# Tuning a minibinder against CsgF

The target is CsgF, a bacterial protein involved in the assembly of curli fibres.

Target sequence: MSTDTSLGTTKNPYPVTLTAGFDGNNQPYFLYFDPQGKPMSSPLVIPAAKPSYDSIRFTQTGDATQLRLWAAVTHTLDNSSPVPQGDNLLLALGGSVAITVNLGTWRGTVLIFVQLDAAGNVVKLVPTPDPTTENDG

The starting design, an 81-residue minibinder: RERVRVNFTEEGFEEFRDFLKNSTSPNAQNLAKIVEMILKVIRRYGGFRNAPDDTREDIVKIMEYIAELLAEIGYDLEYDV

The site is a largely hydrophobic face of strands, including the target's W70, L89, V123 and L125. Around it lie H75, K124, D117 and the loop that carries N88. The binder lays its helices 2 and 3 across this face. Every structure and binding effect described here is computed, and none is measured in the laboratory.

## T55W

T55W, in helix 3, is predicted to destabilize the complex severely. The threonine only grazes the target's K124, and the tryptophan variant has no reliable binding pose. There is probably too little room for an indole here.

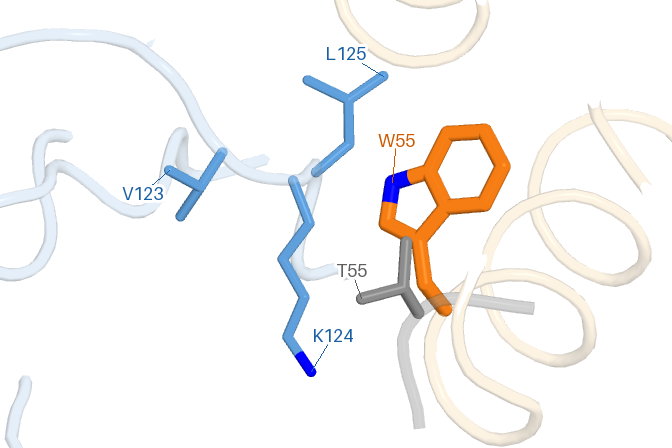
T55W beside the target's V123, K124 and L125, with the old side chain gray, the new one orange and target residues blue. The close-ups each come from a single predicted structure, whose polar contacts are dashed; some don't hold up in repeat predictions, and the text doesn't count them.

## Y65H

Y65H is predicted to be beneficial, and it becomes the running best. In helix 3, the tyrosine rests against the target's V110 and D130, whereas histidine keeps only V110. Losing a contact does not explain a gain, though the smaller ring may let the helix settle more comfortably.

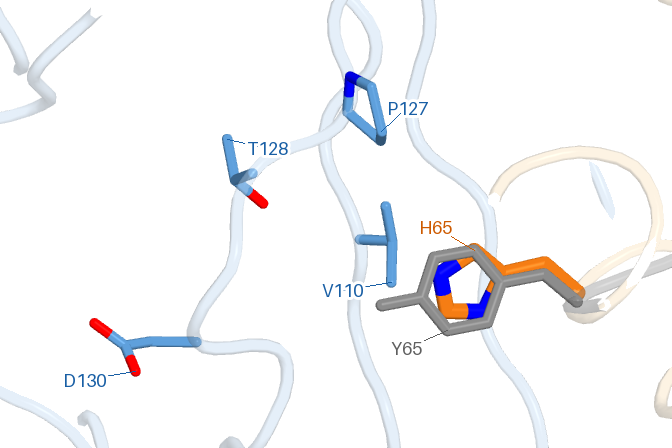
Y65H with the target's V110, P127, T128 and D130.

## L31W

By the score, L31W is far inferior to the running best. This helix 2 leucine just brushes the target's N88, while tryptophan packs against L89. Meanwhile, binder P26 leaves target Q85, and the backbone of binder N27 loses its hydrogen bond to N88. The large ring seems to disturb the fit between helix and loop.

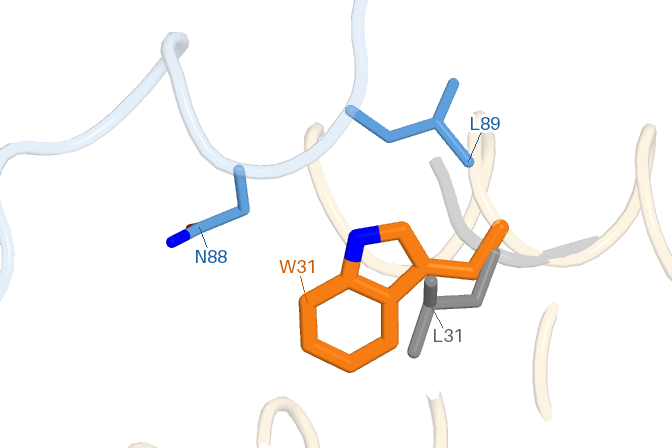
L31W near the target's N88 and L89.

## I62R

I62R is predicted to be strongly deleterious. From helix 3, isoleucine packs against the target's L125 and P127, but with arginine the model cannot place the binder with confidence. Burying a charge on this nonpolar patch is the likely cost.

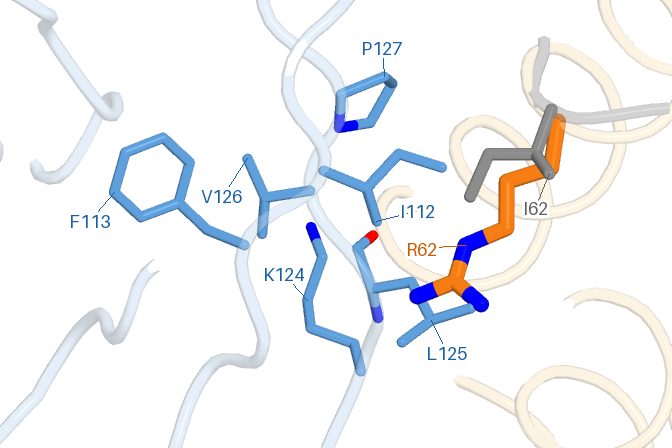
I62R overlaid on the earlier pose, with the target's I112, F113, K124, L125, V126 and P127.

## I62E

I62E is predicted to destabilize the complex greatly. Again, a well-defined fit against the target's L125 and P127 gives way to an uncertain pose. Both signs of charge fare badly, which suggests that the position needs a hydrophobic side chain.

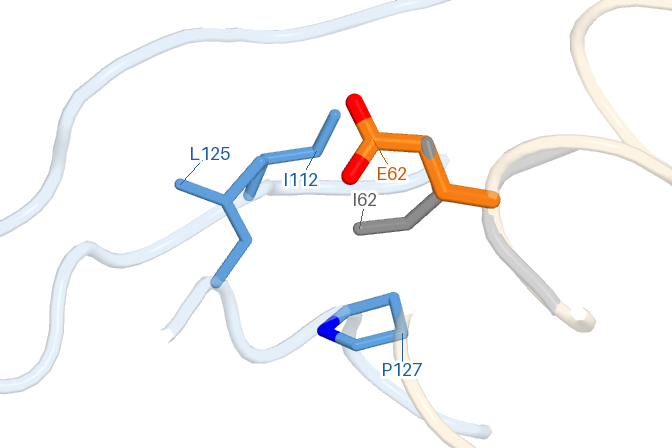
I62E overlaid on the earlier pose, with the target's I112, L125 and P127.

## L31F

The L31F variant is much inferior by the score. Phenylalanine packs against the target's N88 and L89, making more contact than leucine does. However, binder P26 parts from Q85, and binder N27 loses its hydrogen bonds to the target's G86 and N88. The local gain apparently comes at the neighbours' expense.

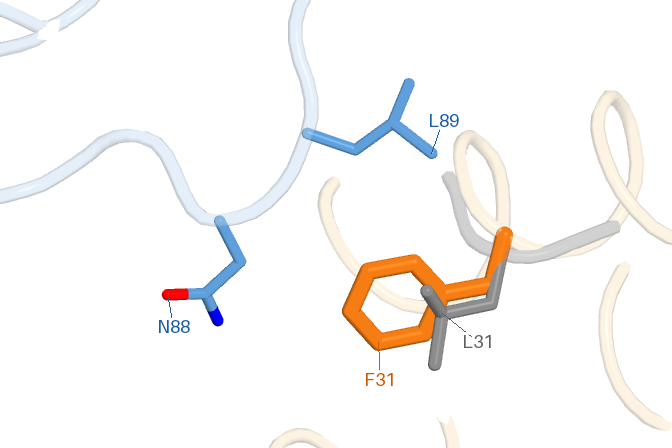
L31F alongside the target's N88 and L89.

## L31Y

L31Y is predicted to be highly deleterious. Tyrosine only skims the target's N88 and L89, and binder P26 and N27 lose the same contacts as with phenylalanine. All three aromatics disrupt the grip on this loop, so bulk is the probable cause.

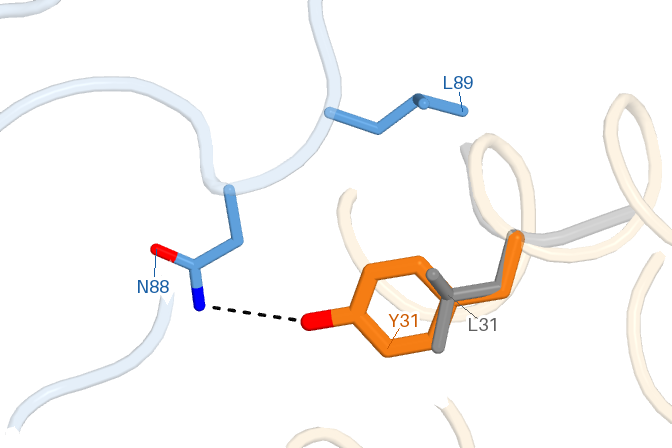
L31Y with the target's N88 and L89.

## K33M

K33M, in helix 2, is predicted to destabilize the complex, though less drastically. Lysine lies against the target's L89, and methionine lies against L91 instead. This swap of leucines gives no clear reason for the decline, but lysine may suit an edge position by packing with its stem while its charge stays solvated.

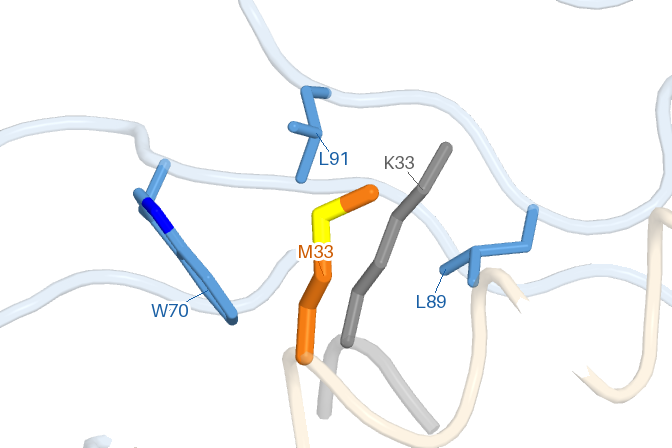
K33M among the target's W70, L89 and L91.

## E72V

For E72V, the score marks the variant as far inferior. The helix 3 glutamate packs against the target's H75 and hydrogen-bonds to the backbone of T76. Valine does neither and meets target P82 instead, while binder L69 loses H75 and binder P26 loses Q85. The long polar side chain probably holds this end of the helix in place.

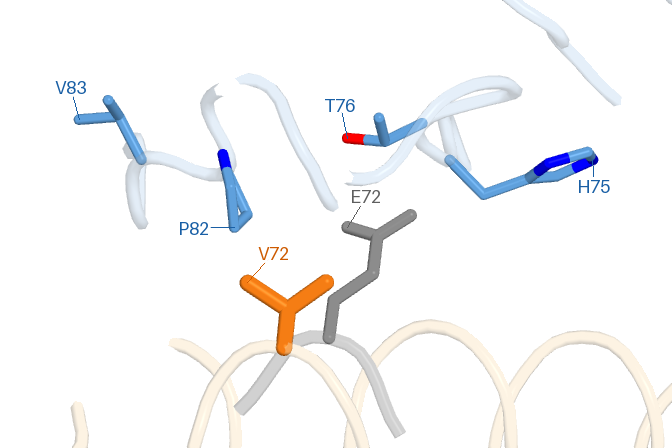
E72V with the target's H75, T76, P82 and V83.

## I34K

I34K is predicted to destabilize the complex profoundly. Isoleucine sits against the target's W70 and L89, in the hydrophobic middle of helix 2's footprint. With lysine there is no dependable pose, presumably because its charged tip would have to shed water in nonpolar surroundings.

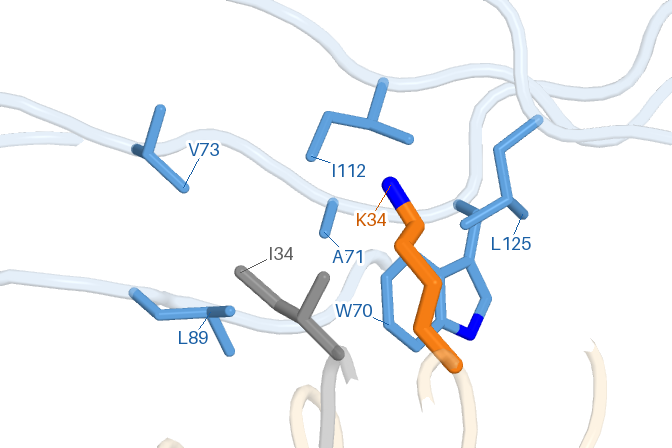
I34K overlaid on the earlier pose, with the target's W70, A71, V73, L89, I112 and L125.

## D58L

D58L is predicted to be severely deleterious. This helix 3 aspartate forms a salt bridge with the target's K124 and contacts P127, while the leucine variant has no trustworthy pose. Leucine cannot pair with a lysine, so the lost charge is a plausible explanation.

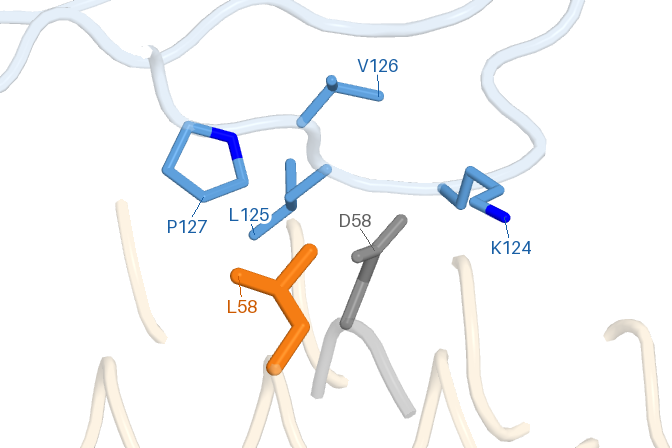
D58L beside the target's K124, L125, V126 and P127.

## N30F

N30F is inferior by a wide margin in the score. In the running best, this helix 2 asparagine hydrogen-bonds to the target's N88 and the backbone of G86. Phenylalanine makes no lasting contact, and binder P26 and N27 lose their hold on Q85, G86 and N88. On helix 3, binder H65 and E68 gain contacts with target H75, and E72 gains a hydrogen bond to T76. These evidently do not make up for the lost loop bonds.

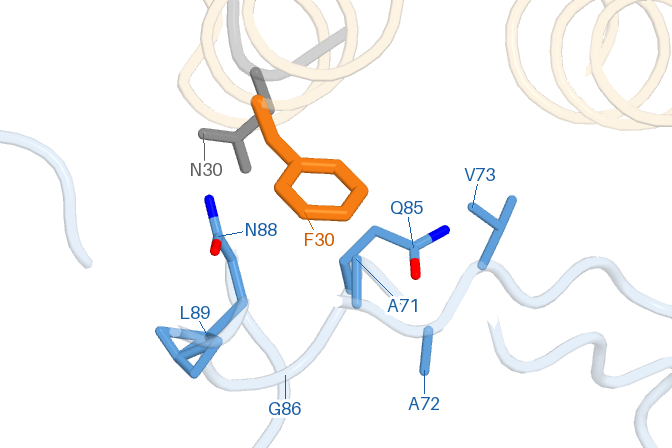
N30F with the target's A71, A72, V73, Q85, G86, N88 and L89.

## I34A

I34A is predicted to destabilize the complex substantially. Alanine hardly reaches the target's W70 and L89, where isoleucine packs, and binder E72 also loses its packing on H75. Taken with I34K, this suggests that the position needs both nonpolar character and enough volume.

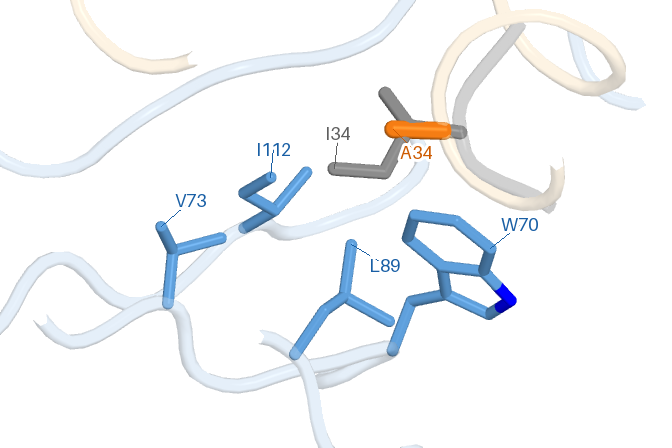
I34A facing the target's W70, V73, L89 and I112.

## R44Y

R44Y is predicted to stabilize the complex, so it joins Y65H in the running best. From helix 2, arginine makes a salt bridge with the target's D117 and packs against V123. Tyrosine hydrogen-bonds to D117, keeps V123 and adds N121. Binder D54, E68 and E72 also gain packing on target K124, H75 and T76, respectively. An exposed salt bridge is often worth little, and a ring that covers more surface while still satisfying the aspartate is probably the better bargain.

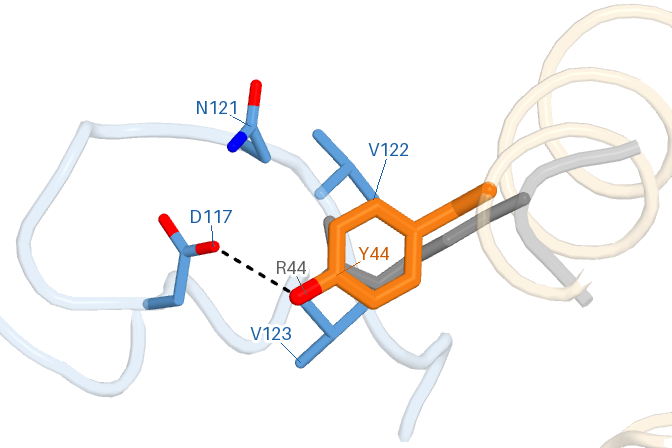
R44Y with the target's D117, N121, V122 and V123.

## M37V

The prediction for M37V is strongly deleterious. Methionine reaches from helix 2 to the target's W70, V122 and L125, but valine misses V122. Binder N30 also loses its bond to G86, K33 leaves L89, and H65 leaves V110. A short, branched side chain seems unable to span this patch.

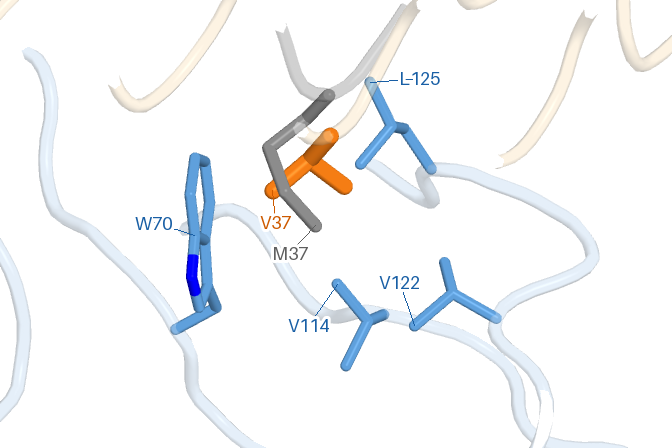
M37V among the target's W70, V114, V122 and L125.

## E68Y

E68Y is predicted to be neutral and is not kept. The helix 3 glutamate both packs against and hydrogen-bonds to the target's H75. Tyrosine retains the packing and bonds to the backbone of T76 instead, apparently an even trade.

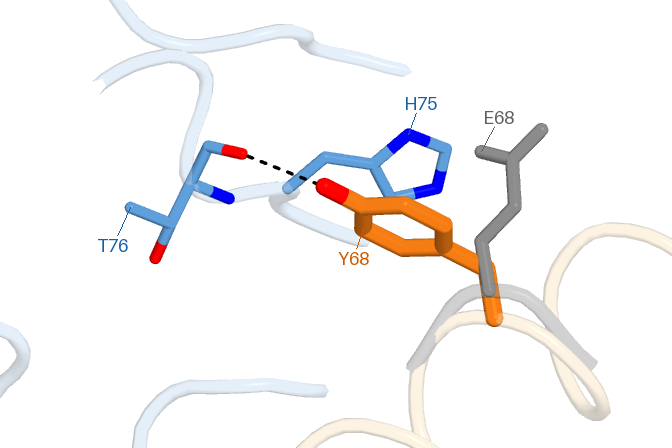
E68Y beside the target's H75 and T76.

## N27F

By the score, N27F is about level with the running best, which stays unchanged. The helix 2 asparagine packs against the target's Q85 and N88 and hydrogen-bonds to the backbone of G86. Phenylalanine packs against T76 and N88, and neither it nor binder N30 bonds to G86. The backbone bond from position 27 to N88 survives, and may matter more than the G86 bonds.

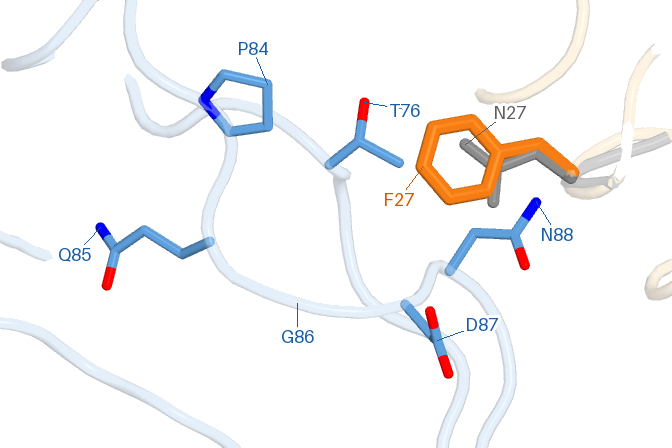
N27F with the target's T76, P84, Q85, G86, D87 and N88.

## N30K

N30K is predicted to be deleterious. Lysine gives up the asparagine's hydrogen bonds to the target's G86 and N88 for a salt bridge with D87 and packing on D87 and L89. Binder N27 loses its G86 bond, and binder K33 shifts from L89 to L91. As with phenylalanine, the missing bond to N88 may be the main cost.

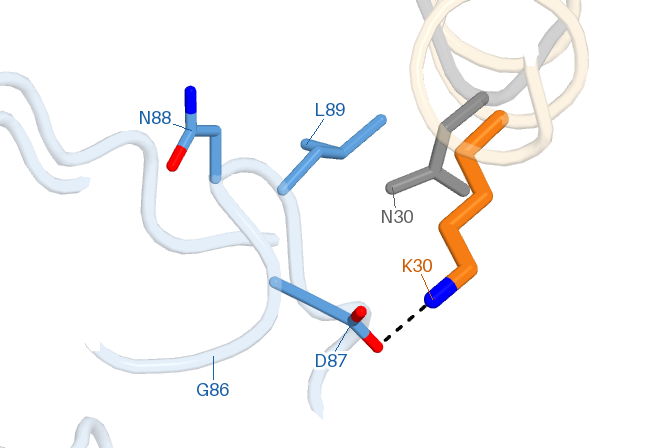
N30K near the target's G86, D87, N88 and L89.

## N27D

N27D is predicted to leave the stability of the complex essentially unchanged, and it is not carried forward. Aspartate has nearly the shape of asparagine and reproduces its contacts with the target's Q85, G86 and N88, including the backbone bond that phenylalanine also keeps.

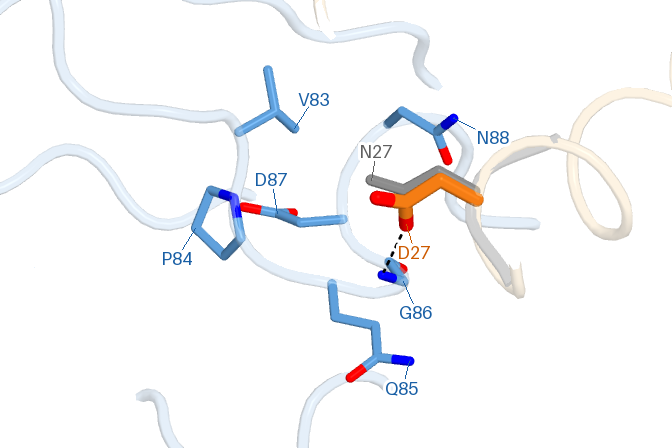
N27D with the target's V83, P84, Q85, G86, D87 and N88.

## The overall best

The best design is Y65H+R44Y. It is far superior to the start by the score, and its interface is predicted with confidence.

Final sequence: RERVRVNFTEEGFEEFRDFLKNSTSPNAQNLAKIVEMILKVIRYYGGFRNAPDDTREDIVKIMEHIAELLAEIGYDLEYDV

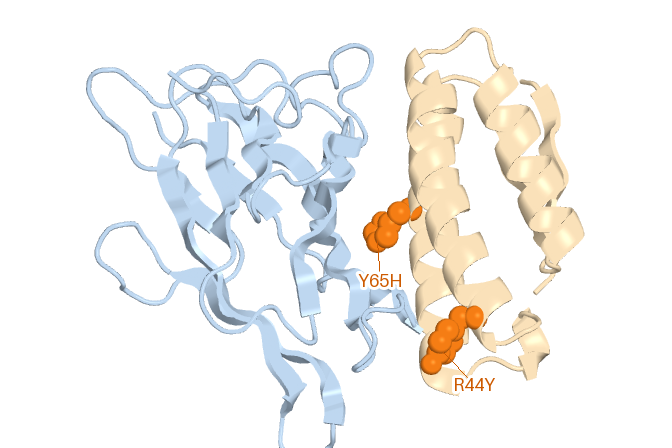
The whole final complex, with the target pale blue, the binder pale orange and the side chains that differ from the start as orange spheres.

## What CsgF wants from a binder

The predictions favor a well-filled hydrophobic centre, with binder I34 on the target's W70 and L89, M37 spanning W70, V122 and L125, and I62 on L125 and P127. Avoid charges at 34 and 62, and shorter side chains at 34 and 37.

Around that centre, they favor specific polar partners: binder D58 for target K124, E72 for H75 and T76, and N30 for the loop at N88. Tyrosine at 44 is preferred to arginine beside the target's D117, histidine at 65 to tyrosine beside V110, and lysine at 33 to methionine. Binder positions 27 and 68 tolerate the replacements tried.

Extra bulk is not automatically rewarded. The predictions disfavor aromatics at binder positions 30 and 31, tryptophan at 55, and nonpolar replacements for the acids at 58 and 72.